# Fitting a minibinder to the strands of a DUF6916 domain

The surface covered by the binder was a patch of beta strands and neighboring loops, with exposed aromatic and aliphatic side chains set among polar ones. It belonged to the target, a DUF6916 domain-containing protein from Oceanospirillaceae, whose sequence here may be just one domain.

Target sequence: MEAITYDSMESLLGQQVTLSDQADNSVRLTISEVERTALDGDDWEAFAVSLEGQDDFRVPQGMYRLTHEAIGSGELFITAHGPTEYQAVISRKR

Starting minibinder, 93 residues: SEYVFEGPKEDIVDLLKDLLKIVKSKKTKKKLRKALKKVKKGKSVTIRDGNTTLIIVPEGGKEGDSLEIEVDLEDPEDSMVFATLANHMALNQ

Structure prediction before any mutation:
């Protein structure tokens, strides 16, 4: 039962999610874009989630837990693409 | 930071093969081919961007020297490959 899917992320477009580390520090990020990637097709569910933060914190690249009341929680790897811009690129075998 | 992920060899192979089909850059393709060759033999691949180290270990594979691959996260295809591998392995934990 996957919390982080294309459909779940698309359903949360424009909403905030909680991103937490292993020490229970957390920030709120806004899901700003959800797009299928070129890998997506019959064999793979593949999509990129763009996440926006704020100037008062930085999220280092790494593994975090994403949580939202509607979906529960899941782990993902976050890359940083600007001071307040982050991305997770997810691929799951169908 | 250092992340050690273990997963089924054939799943990792399938992902690497399918990434090779969509990557256009000769540089990034070469990195994927090297990784694929090692994983098919059951060996580990270490991928670095300067700040993060991903160590991808096929389950049931043989111990041996890992292949080290450097990625440039300012390169869009290197970045996509790095993030895809990291997330795929993490989700299969």
């Amino acid at each position: 039962m996957e919390a982080i899917t294309y459909d779940s992320m698309e359903s949360l477009l424009g909403q905030q999610v909680t991103l937490s580390d292993q020490a229970d520090n957390s920030v709120r990020l806004t899901i700003s874009e959800v797009e299928r990637t070129a890998l997506d097709g019959d064999d793979w569910e593949a999509f990129a989630v763009s996440l926006e933060g704020q100037d008062d914190f930085r999220v280092p690249q790494g593994m975090y837990r994403l949580t939202h009341e509607a979906i529960g929680s899941g782990e993902l790897f976050i890359t940083a693409h600007g001071p307040t811009e982050y991305q997770a690129v997810i691929s799951r075998k169908r | 930071s250092e992340y050690v992920f273990e997963g089924p060899k054939e799943d990792i192979v399938d992902l690497l093969k399918d990434l090779l089909k969509i990557v256009k850059s000769k540089k990034t393709k070469k990195k994927l081919r090297k990784a694929l060759k090692k994983v098919k033999k059951g060996k580990s691949v270490t991928i670095r961007d300067g700040n993060t180290t991903l160590i991808i270990v096929p389950e049931g594979g043989k111990e041996g020297d890992s292949l080290e691959i450097e990625v440039d996260l300012e390169d869009p295809e290197d970045s996509m490959v790095f993030a895809t591998l990291a997330n795929h392995m993490a989700l299969n934990q």

Every structure here, like every gain, loss or lack of change, was calculated rather than measured.

At the outset, the binder's first helix lay against the target's Ala38, Leu39 and Trp44. Its strands met the target's Gln61, Met63 and Phe77, and its third helix ran over the target's Phe77, Val89 and Ile90. A script chose the swaps, and each variant was compared with the parent sequence, the best design up to that point.

## 1. A86V

With A86V, computed binding went down. The binder's Ala86, in the third helix, rested against the target's Phe77, and valine kept that contact. Elsewhere, the binder's Tyr3 lost touch with the target's Gly62, and its Leu54 with Phe77. Valine is bulkier and branches next to the backbone, so it may have suited this helical position less well.

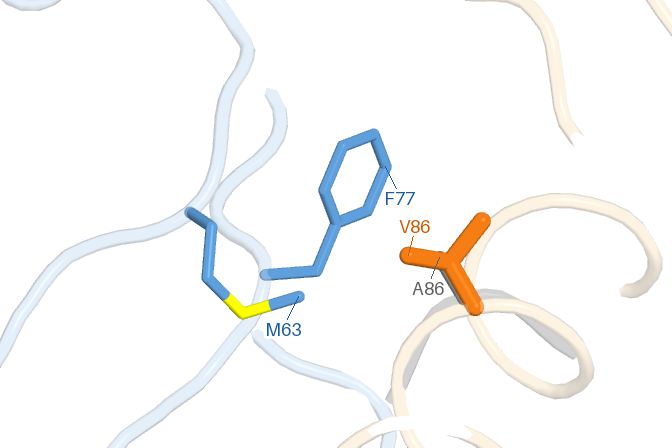
A86V beside the target's Met63 and Phe77, with the old side chain gray, the new one orange and target residues blue. Throughout, dashed lines are the polar contacts of just the one model drawn; the text counts only contacts that most of the models share.

## 2. L15W

L15W was predicted to be highly damaging. In the parent sequence, Leu15 of the first helix made a hydrophobic contact with the target's Trp44. The variant could not be placed reliably on the target, so its contacts were unknown. A large, rigid indole may have been too much for the space that leucine filled.

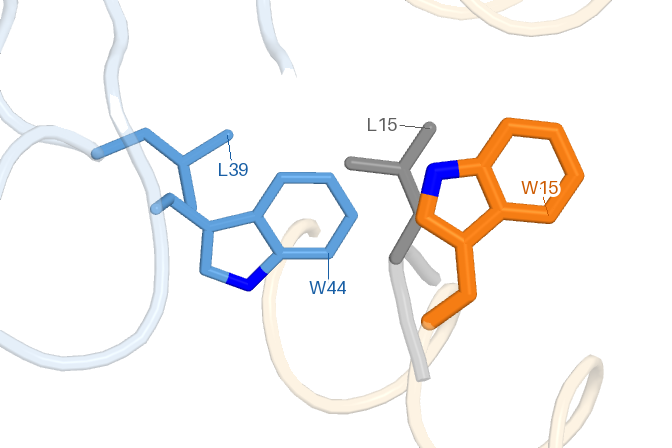
L15W near the target's Leu39 and Trp44.

## 3. I22M

The calculation strongly disfavored I22M. Ile22, farther along the first helix, lay against the target's loop residues Ala38 and Leu39, and methionine reached both as well. Only the contact between the binder's Leu54 and the target's Phe77 disappeared. Methionine's flexibility might have carried a cost, but the contacts did not explain so large a drop.

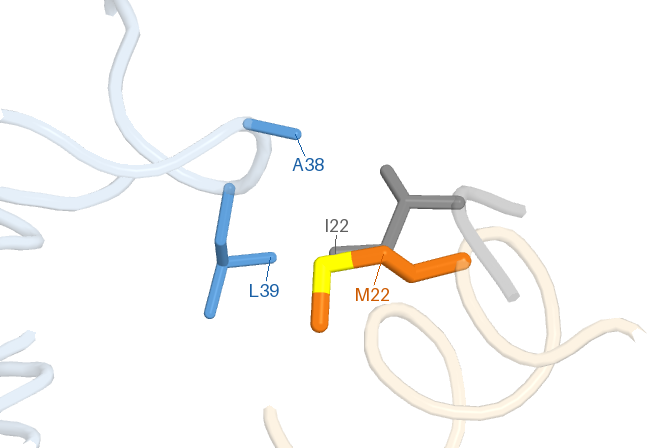
I22M with the target's Ala38 and Leu39.

## 4. H88V

H88V was predicted to be deleterious. The binder's His88, in the third helix, leaned on the target's Trp44. Valine touched Trp44 and also the target's Ser91, while the binder's Tyr3 and Leu54 slipped from the target's Gly62 and Phe77, respectively. Histidine's flat, polar ring may have been a better partner for the indole than a small aliphatic group.

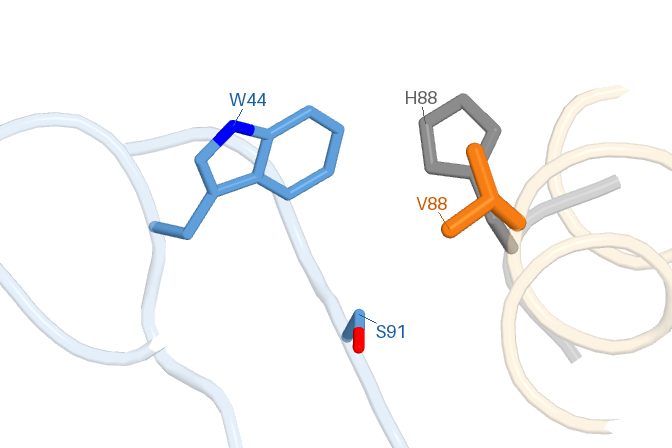
H88V next to the target's Trp44 and Ser91.

## 5. L73P

L73P left computed binding about level, and the parent sequence stayed. Leu73, in a binder loop, only grazed the target's Gln61, and proline had no persistent partner. The binder's Leu54 again lost the target's Phe77, this time without evident cost, which suggested that this loss alone did not explain the earlier declines.

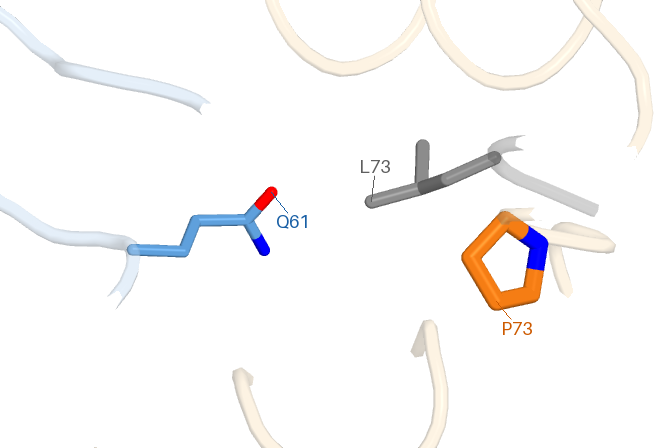
L73P and the target's Gln61.

## 6. Y3Q+L15I+T84W

For Y3Q+L15I+T84W, computed binding went down sharply. The binder's Tyr3, in the first strand, had covered the target's Gly62, Met63 and Phe77 and hydrogen-bonded to the Met63 backbone. Binder Leu15 had met the target's Trp44, and binder Thr84 had skimmed the target's Leu39, Val89 and Ser91. No dependable arrangement of the complex emerged. Removing an aromatic ring, moving a branch point or adding bulk could each have contributed.

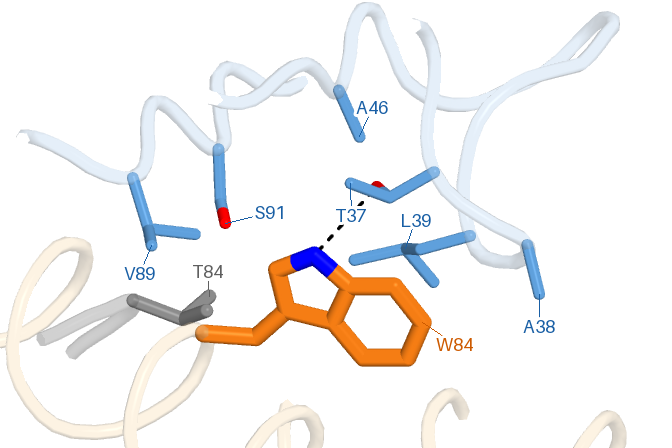
T84W among the target's Thr37, Ala38, Leu39, Ala46, Val89 and Ser91.

## 7. L15F

L15F was strongly disfavored by the calculation. Phenylalanine still reached the target's Trp44, but the neighboring binder residue Asp14 lost its salt bridge to the target's Lys93, and binder Leu54 left the target's Phe77. Aromatic rings often pair well, yet both tried here fared badly, suggesting that leucine's shape mattered more than hydrophobicity alone.

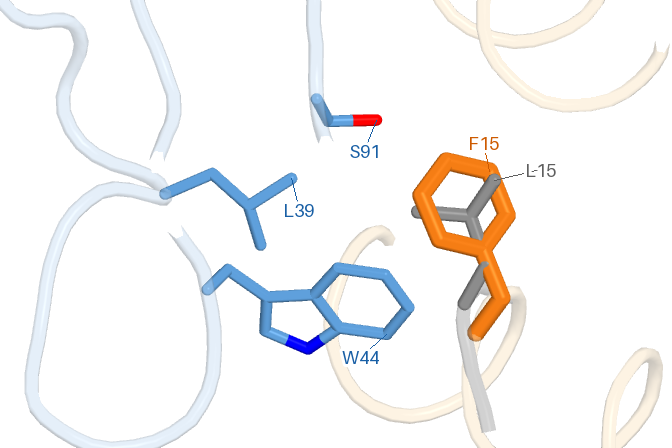
L15F alongside the target's Leu39, Trp44 and Ser91.

## 8. L15V+L54I+A86M

The combination L15V+L54I+A86M was predicted to be severely deleterious. It shortened the binder side chain facing the target's Trp44 and altered two facing the target's Phe77: Leu54 in the third strand and Ala86 in the third helix. The modelled placement was too uncertain to reveal new contacts. The result fitted the earlier sensitivity of positions 15 and 86, without singling out any swap.

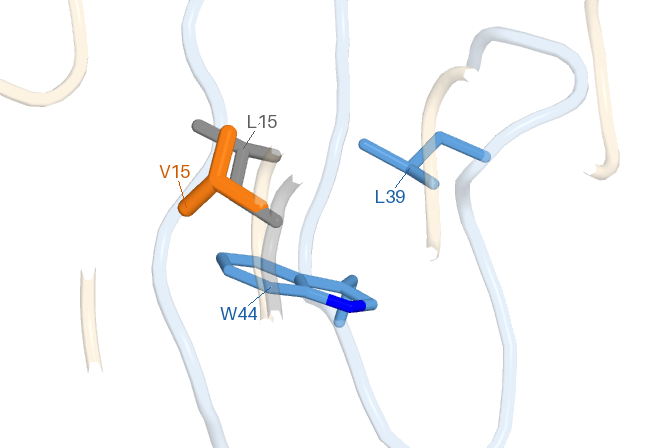
L15V near the target's Leu39 and Trp44, with the variant overlaid on the earlier design's pose.

## 9. H88L

Computed binding went down steeply with H88L. Unlike histidine, leucine made no lasting contact with the target's Trp44. The binder's Tyr3 also lost the target's Gly62 and Phe77, and its Leu54 lost Phe77. Since valine had touched Trp44 and still fared worse than histidine, the ring's shape or polarity seemed to matter beyond mere contact.

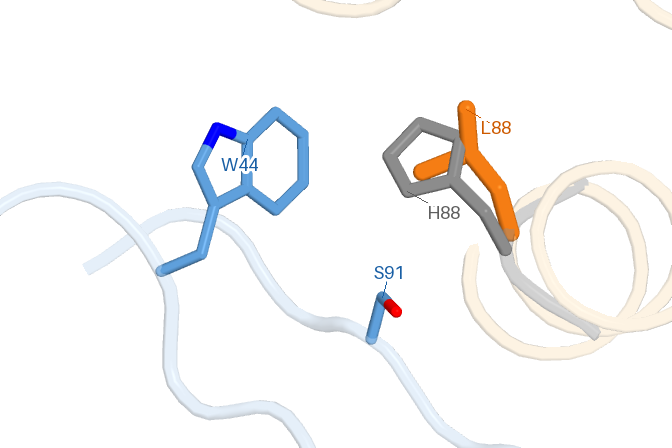
H88L beside the target's Trp44 and Ser91.

## 10. N87W

N87W was predicted to be very damaging. The binder's Asn87, in the third helix, hydrogen-bonded to the backbone of the target's Phe77 and Val89 while nestling against those residues and Ile90. Tryptophan spread across the target's Leu76, Phe77, Ile90, Ser91 and Arg92 but made neither bond. Binder Tyr3 and Leu54 also lost the target's Gly62 and Phe77, respectively. Broader coverage apparently could not replace well-placed hydrogen bonds.

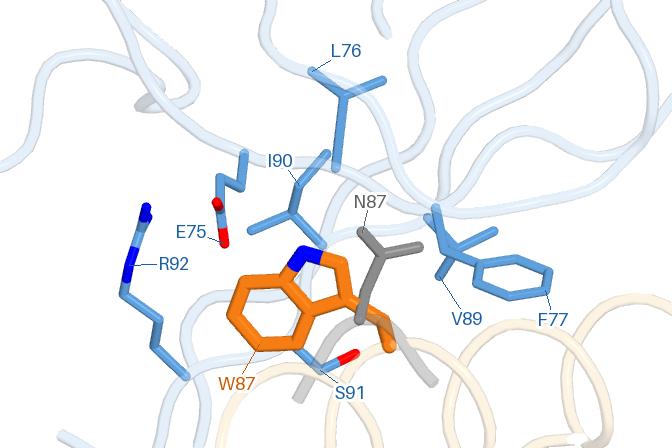
N87W against the target's Glu75, Leu76, Phe77 and Val89 through Arg92.

## 11. N87D

The calculation disfavored N87D. Aspartate stayed against the target's Val89 and Ile90, but traded the original hydrogen bonds for one to the target's Ser91 backbone. Asparagine's amide both donates and accepts hydrogen bonds, whereas a charged carboxylate only accepts and is costly to bury. With size nearly unchanged, the result pointed to the amide itself.

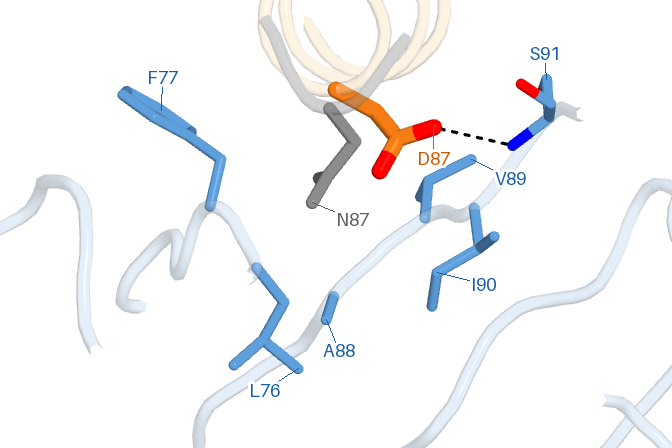
N87D with the target's Leu76, Phe77 and Ala88 through Ser91.

## 12. T84S

With T84S, computed binding went up, and this variant became the parent sequence. Thr84, in the binder's third helix, had only brushed the target's Leu39, Val89 and Ser91. Serine formed a hydrogen bond with Ser91. Shedding the methyl group probably freed the hydroxyl to turn toward that partner.

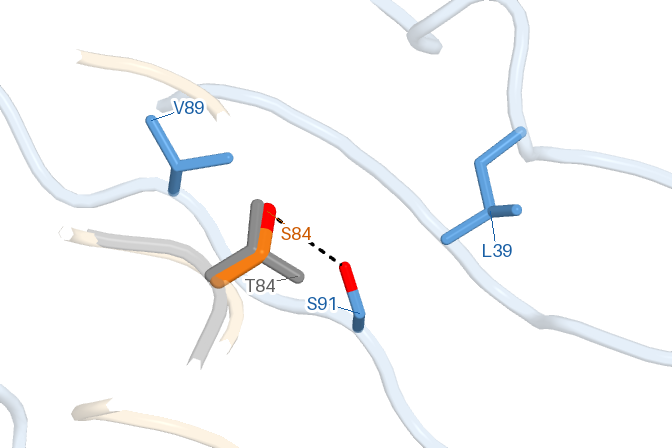
T84S near the target's Leu39, Val89 and Ser91.

## 13. Y3L+F82M+H88L

Y3L+F82M+H88L was predicted to be deleterious. The binder's Leu3 kept the target's Met63 and Phe77, but lacked tyrosine's Gly62 contact and backbone hydrogen bond. Binder Phe82 had rested on the target's Phe77, whereas methionine only skimmed it and Gln61. Binder Leu88 did reach the target's Trp44 this time. Elsewhere, the binder's Leu91 gained the target's Ile90, but binder Ser84 lost its hydrogen bond. H88L had been harmful alone, though its share here could not be separated.

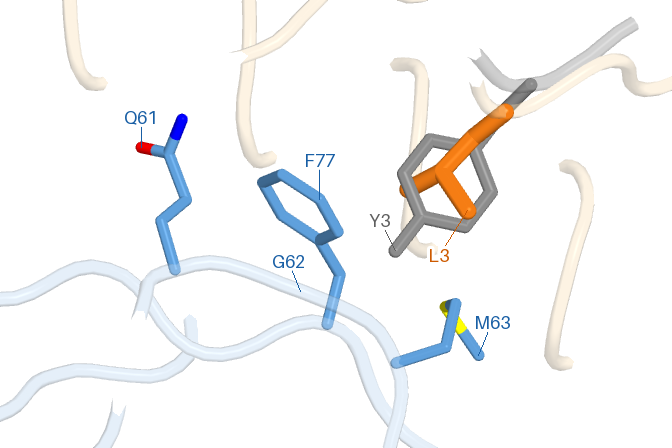
Y3L beside the target's Gln61, Gly62, Met63 and Phe77.

## 14. D49M

D49M was predicted to be advantageous and joined T84S in the parent sequence. Asp49, in the binder's second strand, had hydrogen-bonded to the target's Gln61. Met49 retained a link to Gln61 through a backbone hydrogen bond and also lay against the target's Phe77, while binder Phe5 regained a contact with the target's Met63. A flexible, nonpolar side chain plausibly suited the exposed phenyl ring better than a charge did.

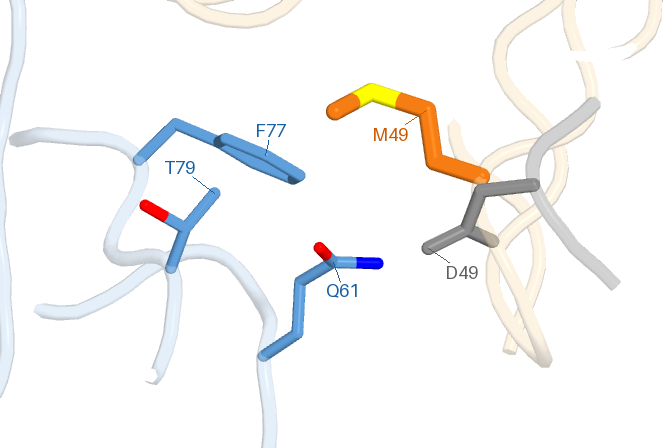
D49M with the target's Gln61, Phe77 and Thr79.

## 15. S79V+M80L+L91Q

The calculation favored S79V+M80L+L91Q, and all three third-helix swaps were carried forward. The binder's Ser79 had scarcely reached the target's His81, whereas valine settled against it. Replacing binder Met80 with leucine moved that position's contact from the target's Val89 to Thr37. Binder Leu91 had lain on the target's Ile90, while glutamine only grazed Glu75, Ile90 and Arg92. The binder's Ile22 lost the target's Leu39. Snugger nonpolar contacts or a polar residue at the charged rim might have helped, but no swap was tested alone.

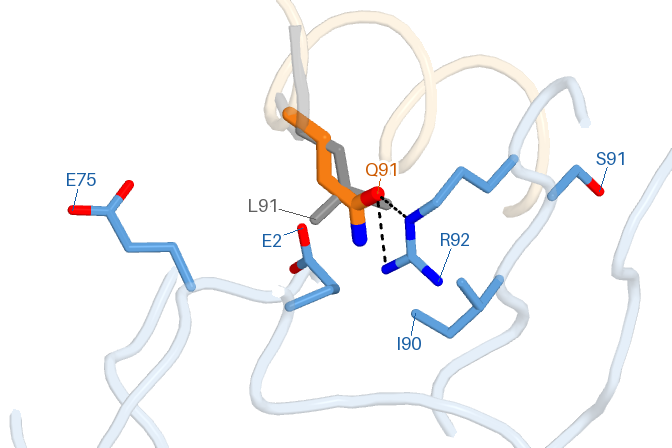
L91Q near the target's Glu2, Glu75, Ile90, Ser91 and Arg92.

## 16. I22Y+L80Y+A83N

I22Y+L80Y+A83N was predicted to be neutral and was not kept. The binder's Tyr22 added the target's Leu39 to Ala38, and its Tyr80 added Val89 to Thr37. Binder Ala83 had touched the target's Val89; asparagine also met Thr79 and Ala88, hydrogen-bonding to Thr79 and to the backbone of Gln87 and Val89.

Elsewhere, binder Met49 and Ser84 gained nonpolar contacts with the target's Gln61 and Val89, respectively. Binder Val79 shifted from the target's His81 to Thr79, and binder Leu19 lost the target's Leu39. The richer interface brought no net gain, perhaps because these losses and the cost of burying polar groups offset it.

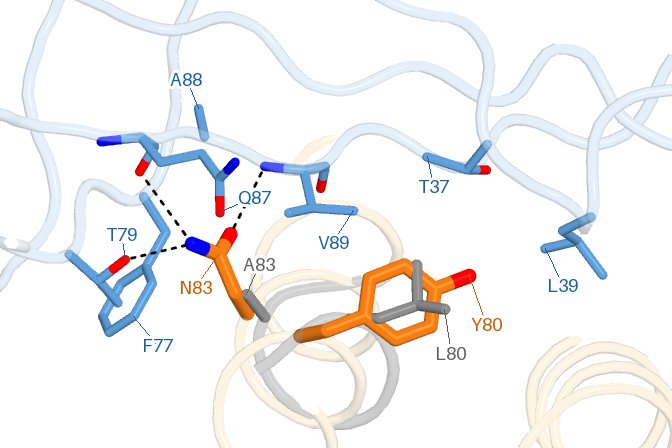
A83N and L80Y among the target's Thr37, Leu39, Phe77, Thr79 and Gln87 through Val89.

## 17. K30R

K30R was predicted to be tolerated, with essentially no change, so the parent sequence remained. Neither lysine nor arginine at this position in the binder's second helix held a contact with the target. Preserving a positive charge away from the interface would be expected to matter little.

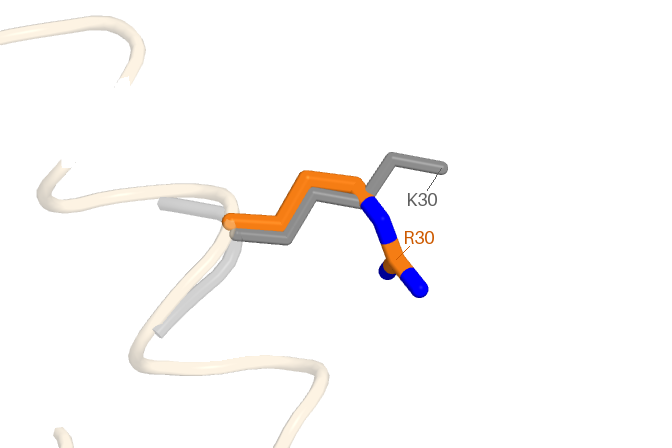
K30R, with no target residue close enough to be drawn.

## What the predictions favored

The best design was variant 15, carrying D49M+S79V+M80L+T84S+L91Q. Its computed binding was far above that of the start, and its interface was modelled with confidence.

Final sequence: SEYVFEGPKEDIVDLLKDLLKIVKSKKTKKKLRKALKKVKKGKSVTIRMGNTTLIIVPEGGKEGDSLEIEVDLEDPEDVLVFASLANHMAQNQ

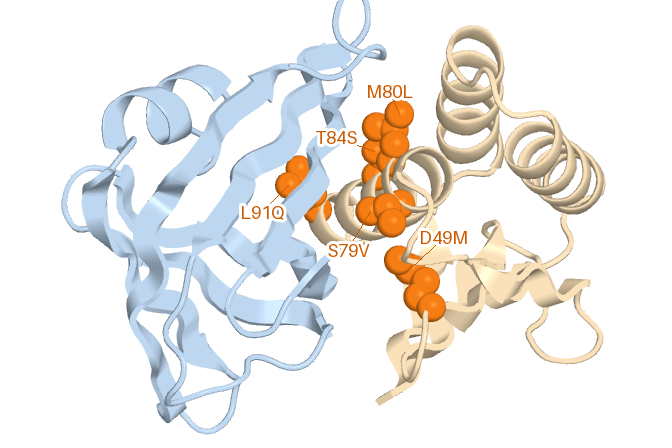
The whole final complex, with the target pale blue, the binder pale orange and side chains differing from the start as orange spheres.

The predictions favored nonpolar cover around the target's Phe77 and Met63. The binder supplied it with aromatic Tyr3 and Phe5, flexible Met49, Leu54, and small Ala86 and Ala90. At the target's Trp44, they favored leucine at binder position 15 and histidine at 88, with the binder's Asp14 pairing with the target's Lys93 nearby. Isoleucine at 22 was preferred to methionine against the target's loop, while Val79, Leu80 and Gln91 were supported only as a group.

Along the target's strands, the predictions favored small, precisely placed polar groups: the amide of binder Asn87 for the backbone of Phe77 and Val89, and the hydroxyl of binder Ser84 for Ser91. They argued against aromatic bulk at binder position 15, valine at 86, tryptophan or a negative charge at 87, and aliphatic replacements at 88. Extra contacts alone did not reliably raise computed binding, which seemed to depend more on matching each side chain's shape and hydrogen bonding to its site.